Student: The target is a YdhG-like domain-containing protein from Aeromicrobium: MDTDRNDDGPPAPETVEDYITAMPSYDVAPRLVQMRATLRAALPDAEEVLSHGLPAYRQHGVVVVQFSGHDDWTALHVFPPGPVLTRFAEALQPHAVARTAIRFSLDEPLPTALVHDIAVFRLGEAAAYAARKRERR

The starting minibinder is: QSLFDFDFDKPNVTLESPFARIDTIRRKAKSREELRERLEEFLEKVREKRPEHADQVEMSVEYVLQ

This is the structural model for those sequences.
């Protein structure tokens, strides 16, 4: 009776908490908890959802940031990436950046102040976009 | 077609994401006028084919054109 005959697999996560709990790596889940706490503090009015299976924070009609967990790193996702990469160029020097993703190695502490400041900066961009969109109407 | 089928929420998977297309247009345009024309053309396709992404893409286009 211990055989799990459900070949459909477990249902996909529906919440950010379920996403984090489903992480197979013992080491990455605590970092995702830390990331989530940091982003919720930076974005207290954002809607926390899963967008295409990844944790996302929405405000002003757009995704402000997303995050993800991997075997050996966490990632913060920003779109567009250019303004963030310019504004935070010095602080981002030790971190791998690939297109829209900033990667934080598990070999180092999560830079929560940097994550917070990036999220606040992105929120400002989202707010400015929403204001410009209203003015064009 | 493949550009509009890619999930831009996935990190770093292809040059075919909407961001990669915007970045390619930016690098290849020979004038500010061509840049605006190409980016507006792309944004109009996104509005037609993938309207759920239009606001996110428009925000990126505006950054490039400022």
């Amino acid at each position: 009776m211990d055989t799990d005959r459900n070949d459909d697999g477990p249902p996909a996560p529906e919440t950010v908490e379920d996403y984090i709990t489903a992480m197979p790596s013992y080491d990455v889940a605590p970092r995702l908890v830390q990331m989530r706490a940091t982003l919720r503090a930076a974005l207290p009015d954002a809607e926390e959802v899963l967008s295409h299976g990844l944790p996302a924070y929405r405000q002003h009609g757009v995704v402000v940031v997303q995050f993800s967990g991997h075997d050996d790193w966490t990632a913060l996702h920003v779109f567009p990436p250019g303004p963030v990469l310019t504004r935070f160029a010095e602080a981002l020097q030790p971190h791998a950046v690939a297109r829209t993703a900033i990667r934080f190695s598990l070999d180092e502490p999560l830079p929560t102040a940097l994550v917070h400041d990036i999220a606040v900066f992105r929120l400002g961009e989202a707010a400015a976009y929403a204001a410009r969109k209203r003015e064009r109407r | 077609q493949s550009l509009f089928d890619f999930d831009f929420d996935k990190p770093n998977v292809t040059l075919e994401s909407p961001f990669a297309r915007i970045d390619t247009i930016r690098r290849k345009a020979k004038s500010r006028e061509e840049l605006r024309e190409r980016l507006e053309e792309f944004l109009e396709k996104v509005r037609e084919k993938r309207p759920e992404h239009a606001d996110q893409v428009e925000m990126s286009v505006e950054y490039v054109l400022q």

Where do they meet?

Tutor: The binder's third helix lies against the target's strand residues Val62 and Val63, the stretch from Phe79 to Pro83, and a helix bearing Tyr129, Arg132, Lys133 and Arg136. Its first helix reaches target Pro81 and the loop residues Arg99 and Thr100. All structures and binding effects here come from computation rather than measurement.

Student: In the third helix, binder Asp55 hydrogen-bonds to target Tyr129 and pairs with Lys133, while Val57 has no regular partner. What does Asp55Glu/Val57Arg do?

Tutor: Predicted binding is reduced, so the starting design remains the parent, the best so far. The variant has no reliable placement on the target. Glutamate may overreach, but the arginine could equally be responsible.

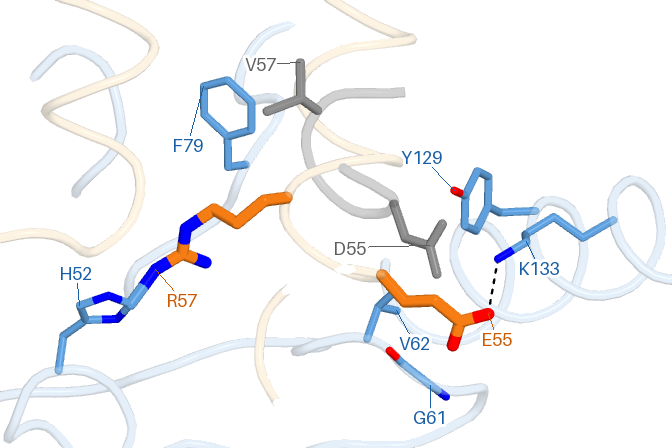
Asp55Glu/Val57Arg near target Val62, Phe79, Tyr129 and Lys133, with old side chains gray, new ones orange and target residues blue. Throughout, dashed lines are the polar contacts of just the one model drawn; only those that persist from model to model count as bonds in the text.

Student: Binder Met59, on the same helix, rests against target Val62 and Tyr129. What about Met59Gly?

Tutor: It ranks lower, and its position is uncertain. Glycine removes the hydrophobic side chain and may also loosen the helix.

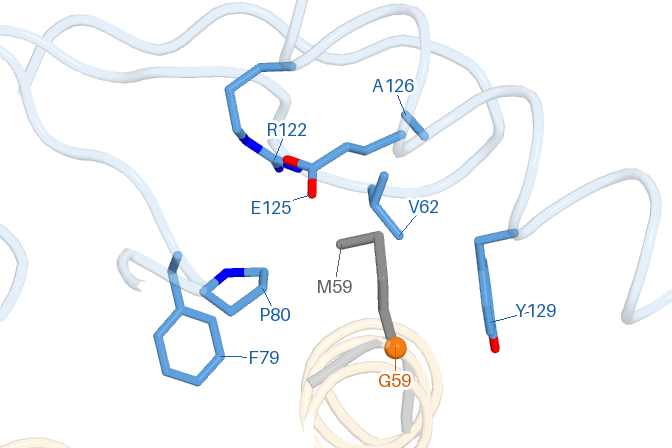
Met59Gly, overlaid on the parent's pose, among target Val62, Pro80, Glu125 and Tyr129.

Student: In the first helix, binder Ala20 only grazes target Arg99. How does Ala20Glu fare?

Tutor: Computed binding goes up, and the edit is kept. Glu20 lies along Arg99 and forms a salt bridge with it, so added reach and opposite charge probably explain the gain.

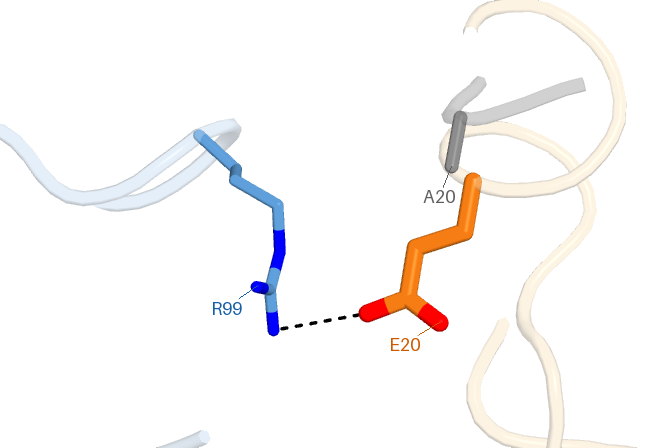
Ala20Glu beside target Arg99.

Student: And Phe19Gln/Gln56Asn? Binder Phe19 touches target Phe79, Pro81, Arg99 and Thr100; binder Gln56 hydrogen-bonds to the backbone of target Val63 and Phe79.

Tutor: This variant ranks higher and becomes the parent. Both positions keep their partners. Elsewhere, binder Glu16 meets target Arg99, binder Asp23 forms a salt bridge with that arginine, and binder Glu52 hydrogen-bonds to target His52. These additions may explain the gain, which neither edit can claim alone.

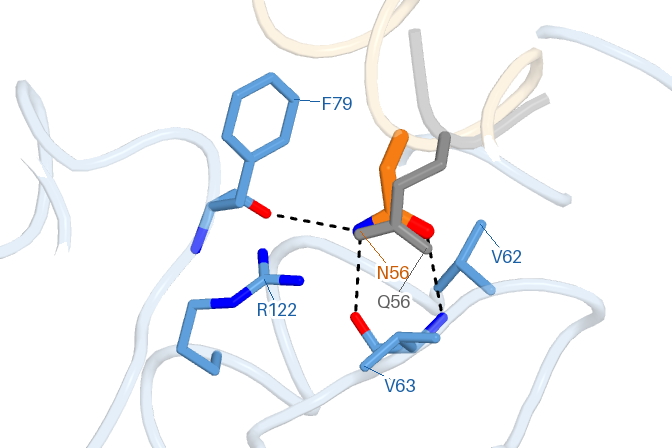
Gln56Asn with target Val62, Val63 and Phe79.

Student: So binder Glu20 and Asp23 engage target Arg99, and binder Glu52 engages target His52. What happens with Glu20Gln/Asp23Gln/Glu52Ser?

Tutor: Predicted binding is greatly reduced. The binder shifts: Gln20 still touches Arg99, but Gln23 loses it and Ser52 scarcely reaches His52. Removing negative charge near the arginine plausibly hurts, as may the lost hydrogen bond.

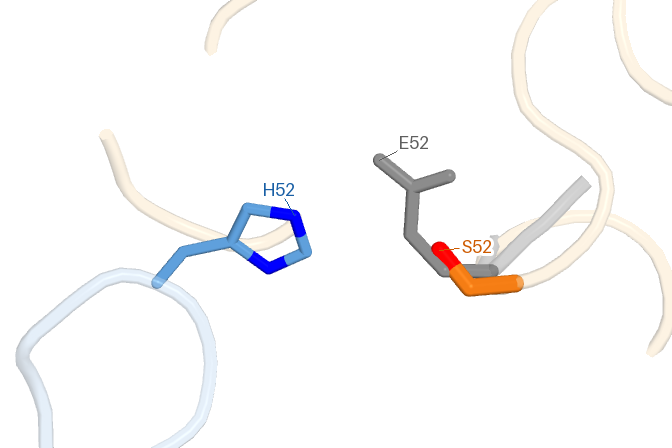
Glu52Ser beside target His52.

Student: Near the third helix's end, binder Tyr63 covers target Gly82 and Pro83. What does Tyr63Ile give?

Tutor: A lower rank. Ile63 keeps Pro83 but trades Gly82 for target Pro80. A flat ring probably fits over the glycine better than a branched side chain does.

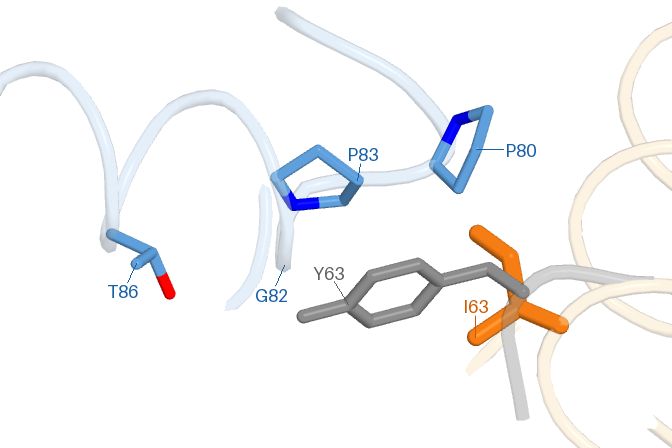
Tyr63Ile with target Pro80, Gly82 and Pro83.

Student: Binder Glu62 leans on target Tyr129 and forms salt bridges with Arg132 and Arg136. How about Glu62Tyr?

Tutor: Computed binding goes down sharply, with no dependable pose. Neutral tyrosine cannot replace those charge pairs, which is the likely cause.

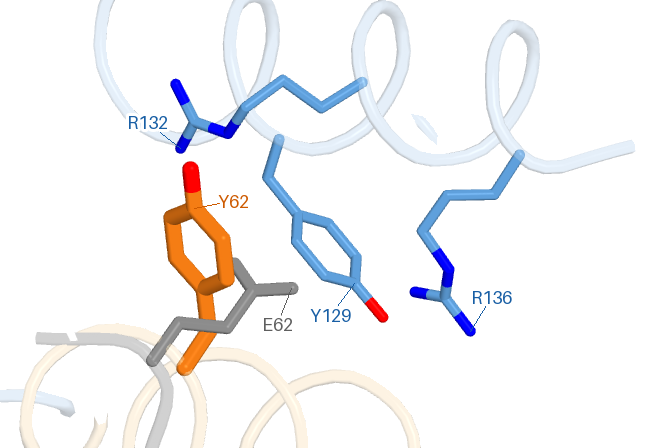
Glu62Tyr near target Tyr129, Arg132 and Arg136.

Student: Binder Val13, in a loop, touches target His52 and Leu54, and its backbone hydrogen-bonds to Gln66. Binder Gln19 sits against target Phe79, Pro81, Arg99 and Thr100. What of Val13Ala/Gln19Lys?

Tutor: It ranks below the parent. The binder moves, Ala13 loses its hold, and Lys19 no longer meets Arg99. A smaller loop side chain and repulsion between lysine and arginine are both plausible reasons.

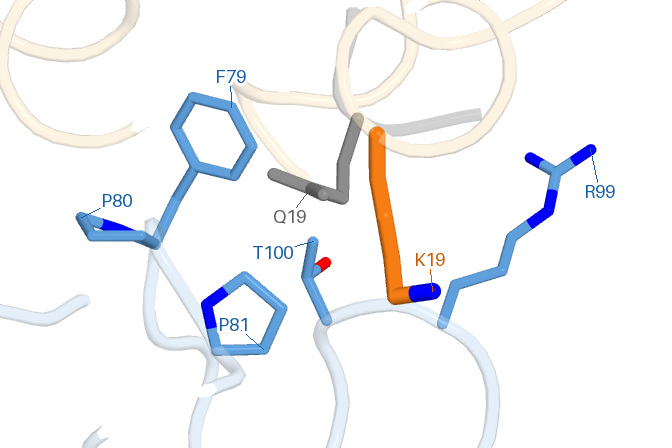
Gln19Lys among target Phe79, Pro81, Arg99 and Thr100.

Student: Binder Glu20 touches target Arg99, and binder Met59 now lies among target Val62, Pro80, Glu125 and Tyr129. What follows from Glu20Ala/Met59Gln?

Tutor: Predicted binding is reduced. Ala20 still reaches Arg99, while Gln59 retains only Pro80 and Tyr129. A polar amide probably suits this spot less than methionine, though undoing the helpful Ala20Glu may contribute too.

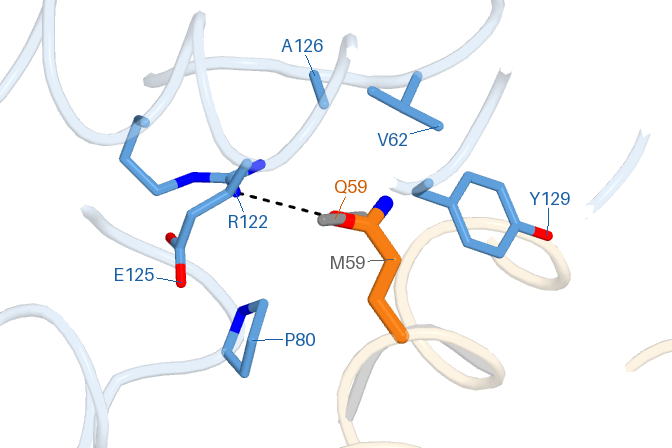
Met59Gln among target Val62, Pro80, Glu125 and Tyr129.

Student: Binder Pro18, in the first helix, just brushes target Phe79. And Pro18Val?

Tutor: Predicted binding is improved, making this the parent. Val18 settles against Phe79, and binder Asn12, Arg50 and the Val13 backbone gain contact with target His52. Better packing may help, or removing proline may let the neighboring loop adjust.

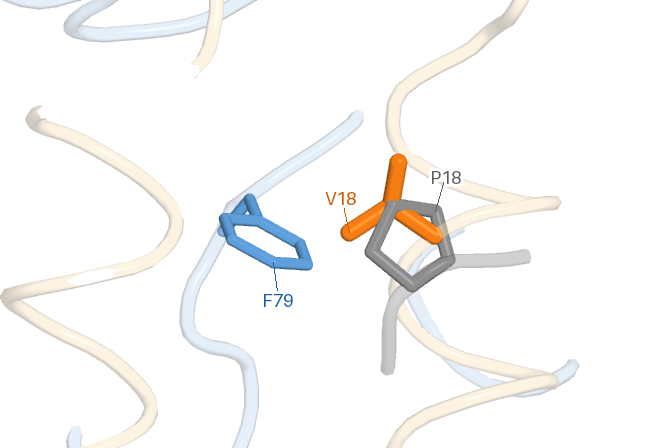
Pro18Val beside target Phe79.

Student: What about Ser2Asn/Gln19Phe/Arg50Tyr? In the binder's loops, Ser2 has no lasting contact and Arg50 touches target His52. Binder Gln19 still meets target Phe79, Pro81, Arg99 and Thr100.

Tutor: It ranks higher, and all three edits carry forward. The restored Phe19 exchanges Arg99 for target Pro80, while Asn2 and Tyr50 have no consistent partners. An aromatic ring against phenylalanine and prolines is a reasonable explanation, but this variant doesn't isolate it.

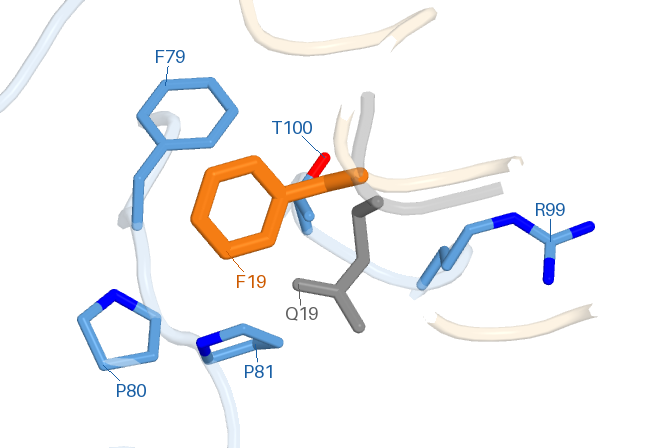
Gln19Phe with target Phe79, Pro80, Pro81, Arg99 and Thr100.

Student: Val13Glu/Phe19Leu/Asp23Glu replaces that ring, along with binder Val13, whose backbone bonds to target His52, and binder Asp23, which pairs with target Arg99. The result?

Tutor: Computed binding goes down. In a shifted pose, both new glutamates lack steady contacts, and Leu19 keeps only target Phe79 and Pro81. Binder Glu20 takes up a salt bridge with Arg99, apparently without making up for the losses.

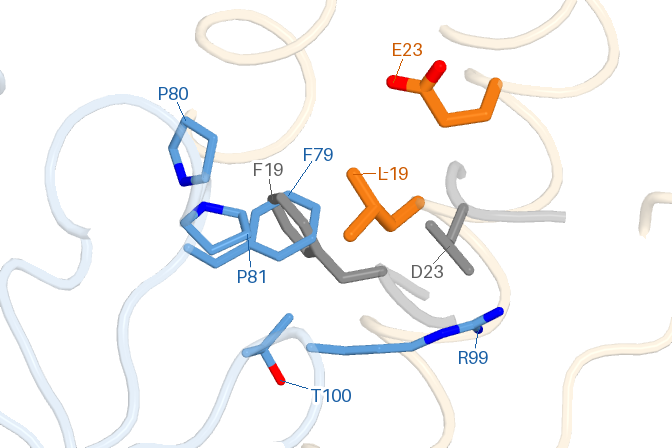
Phe19Leu/Asp23Glu near target Phe79, Pro81, Arg99 and Thr100.

Student: Binder Asp55 and Glu58 both hydrogen-bond to target Tyr129, and Asp55 pairs with target Lys133. How does Asp55Leu/Glu58Val compare?

Tutor: It ranks far lower. Leu55 lies against target Gly61 and Val62 instead, and Val58 touches Tyr129 without a hydrogen bond. Binder Glu62 also loses its salt bridge to target Arg136. Hydrophobic contact seems a poor substitute for this polar network.

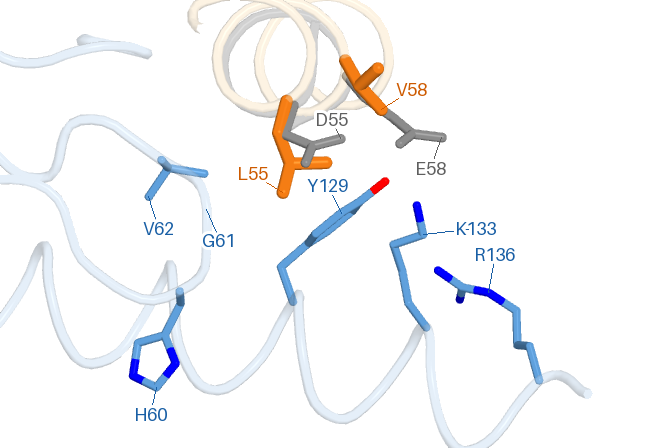
Asp55Leu/Glu58Val with target Gly61, Val62, Tyr129, Lys133 and Arg136.

Student: And Val18Pro/Phe19Asp/Tyr63Asp? Binder Val18 now has no stable contact, Phe19 covers target Phe79 through Pro81 and Thr100, and binder Tyr63 covers target Gly82 and Pro83.

Tutor: Predicted binding is much reduced, and the binder cannot be placed with confidence. Small charged groups probably suit these largely nonpolar surfaces poorly, and the returning proline may add to the cost.

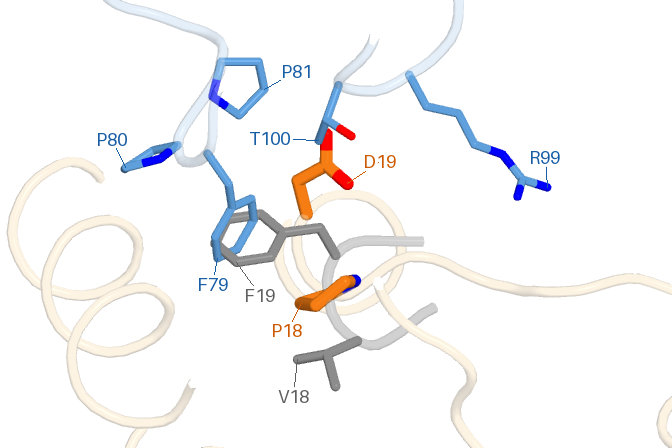
Val18Pro/Phe19Asp near target Phe79, Pro80, Pro81 and Thr100.

Student: Binder Glu16 skims target His77, Phe79 and Thr100. Binder Glu58 bonds to target Tyr129, and binder Glu62 pairs with target Arg132 and Arg136. What does Glu16Lys/Glu58Phe/Glu62Asn do?

Tutor: Computed binding goes down steeply. No trustworthy pose emerges, so new contacts can't explain it. Losing acids opposite the target's basic helix is a likely cause, consistent with the earlier edits at 58 and 62.

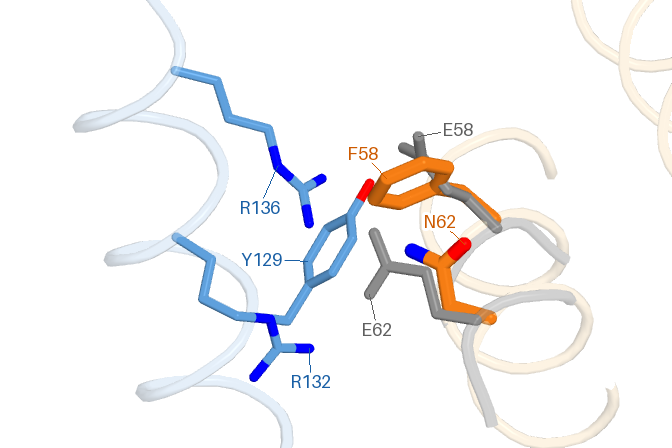
Glu58Phe/Glu62Asn, overlaid on the parent's pose, near target Tyr129, Arg132 and Arg136.

Student: Binder Glu20 and Asp23 both touch target Arg99, with Asp23 making the salt bridge. What about Glu20Asp/Asp23Val?

Tutor: That ranks lower. Val23 loses contact, although binder Asp20 and Glu16 now pair with Arg99. Binder Val13 loses its bond to target His52, and binder Phe19 leaves target Pro80. Where the arginine is held from may therefore matter, beyond simply pairing its charge.

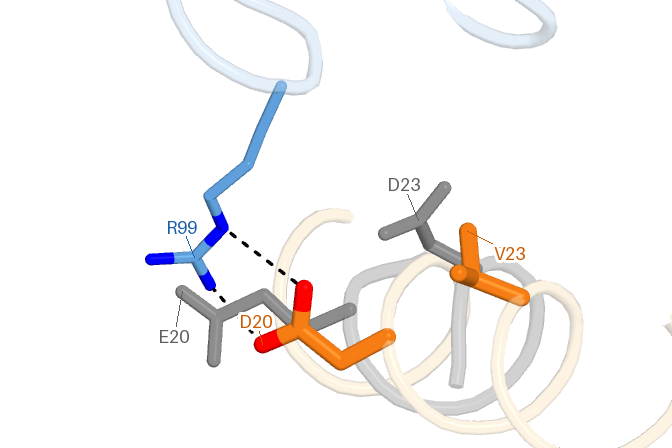
Glu20Asp/Asp23Val beside target Arg99.

Student: Which design comes out best overall?

Tutor: The one carrying Ser2Asn/Pro18Val/Ala20Glu/Arg50Tyr/Gln56Asn: QNLFDFDFDKPNVTLESVFERIDTIRRKAKSREELRERLEEFLEKVREKYPEHADNVEMSVEYVLQ

It ranks far higher than the start, and its interface is predicted with confidence.

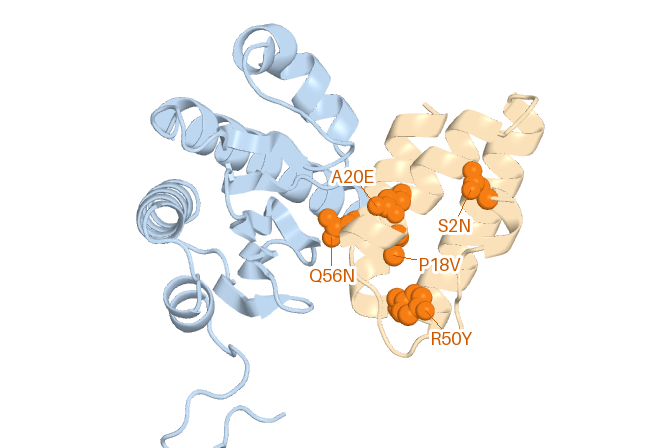
The final complex, with the target pale blue, the binder pale orange and side chains that differ from the start as orange spheres.

Student: So what does this target want from a binder?

Tutor: On the binder's third helix, the predictions favor acids: Asp55, Glu58 and Glu62 surround target Tyr129, with Asp55 pairing to target Lys133 and Glu62 to target Arg132 and Arg136. They also favor hydrophobic Met59 between target Val62 and Tyr129, an amide at 56 for the backbone of target Val63 and Phe79, and Tyr63's ring over target Gly82 and Pro83.

On the first helix, they favor Glu20 and Asp23 facing target Arg99, and valine over proline at 18. Position 19 appears to want an uncharged side chain spanning target Phe79 to Thr100's side of the site, with phenylalanine in the best design and glutamine also accommodated. Binder Leu15 adds contact with target Val63 and Phe79, and the loop at binder Asn12 and Val13 meets target His52.

The predictions disfavor removing those acids, replacing Met59 with glycine or glutamine, losing the ring at 63, and placing charge at 19. Many of these lessons come from combined edits, so the evidence is clearest at 18, 20, 59, 62 and 63, each of which is also changed alone.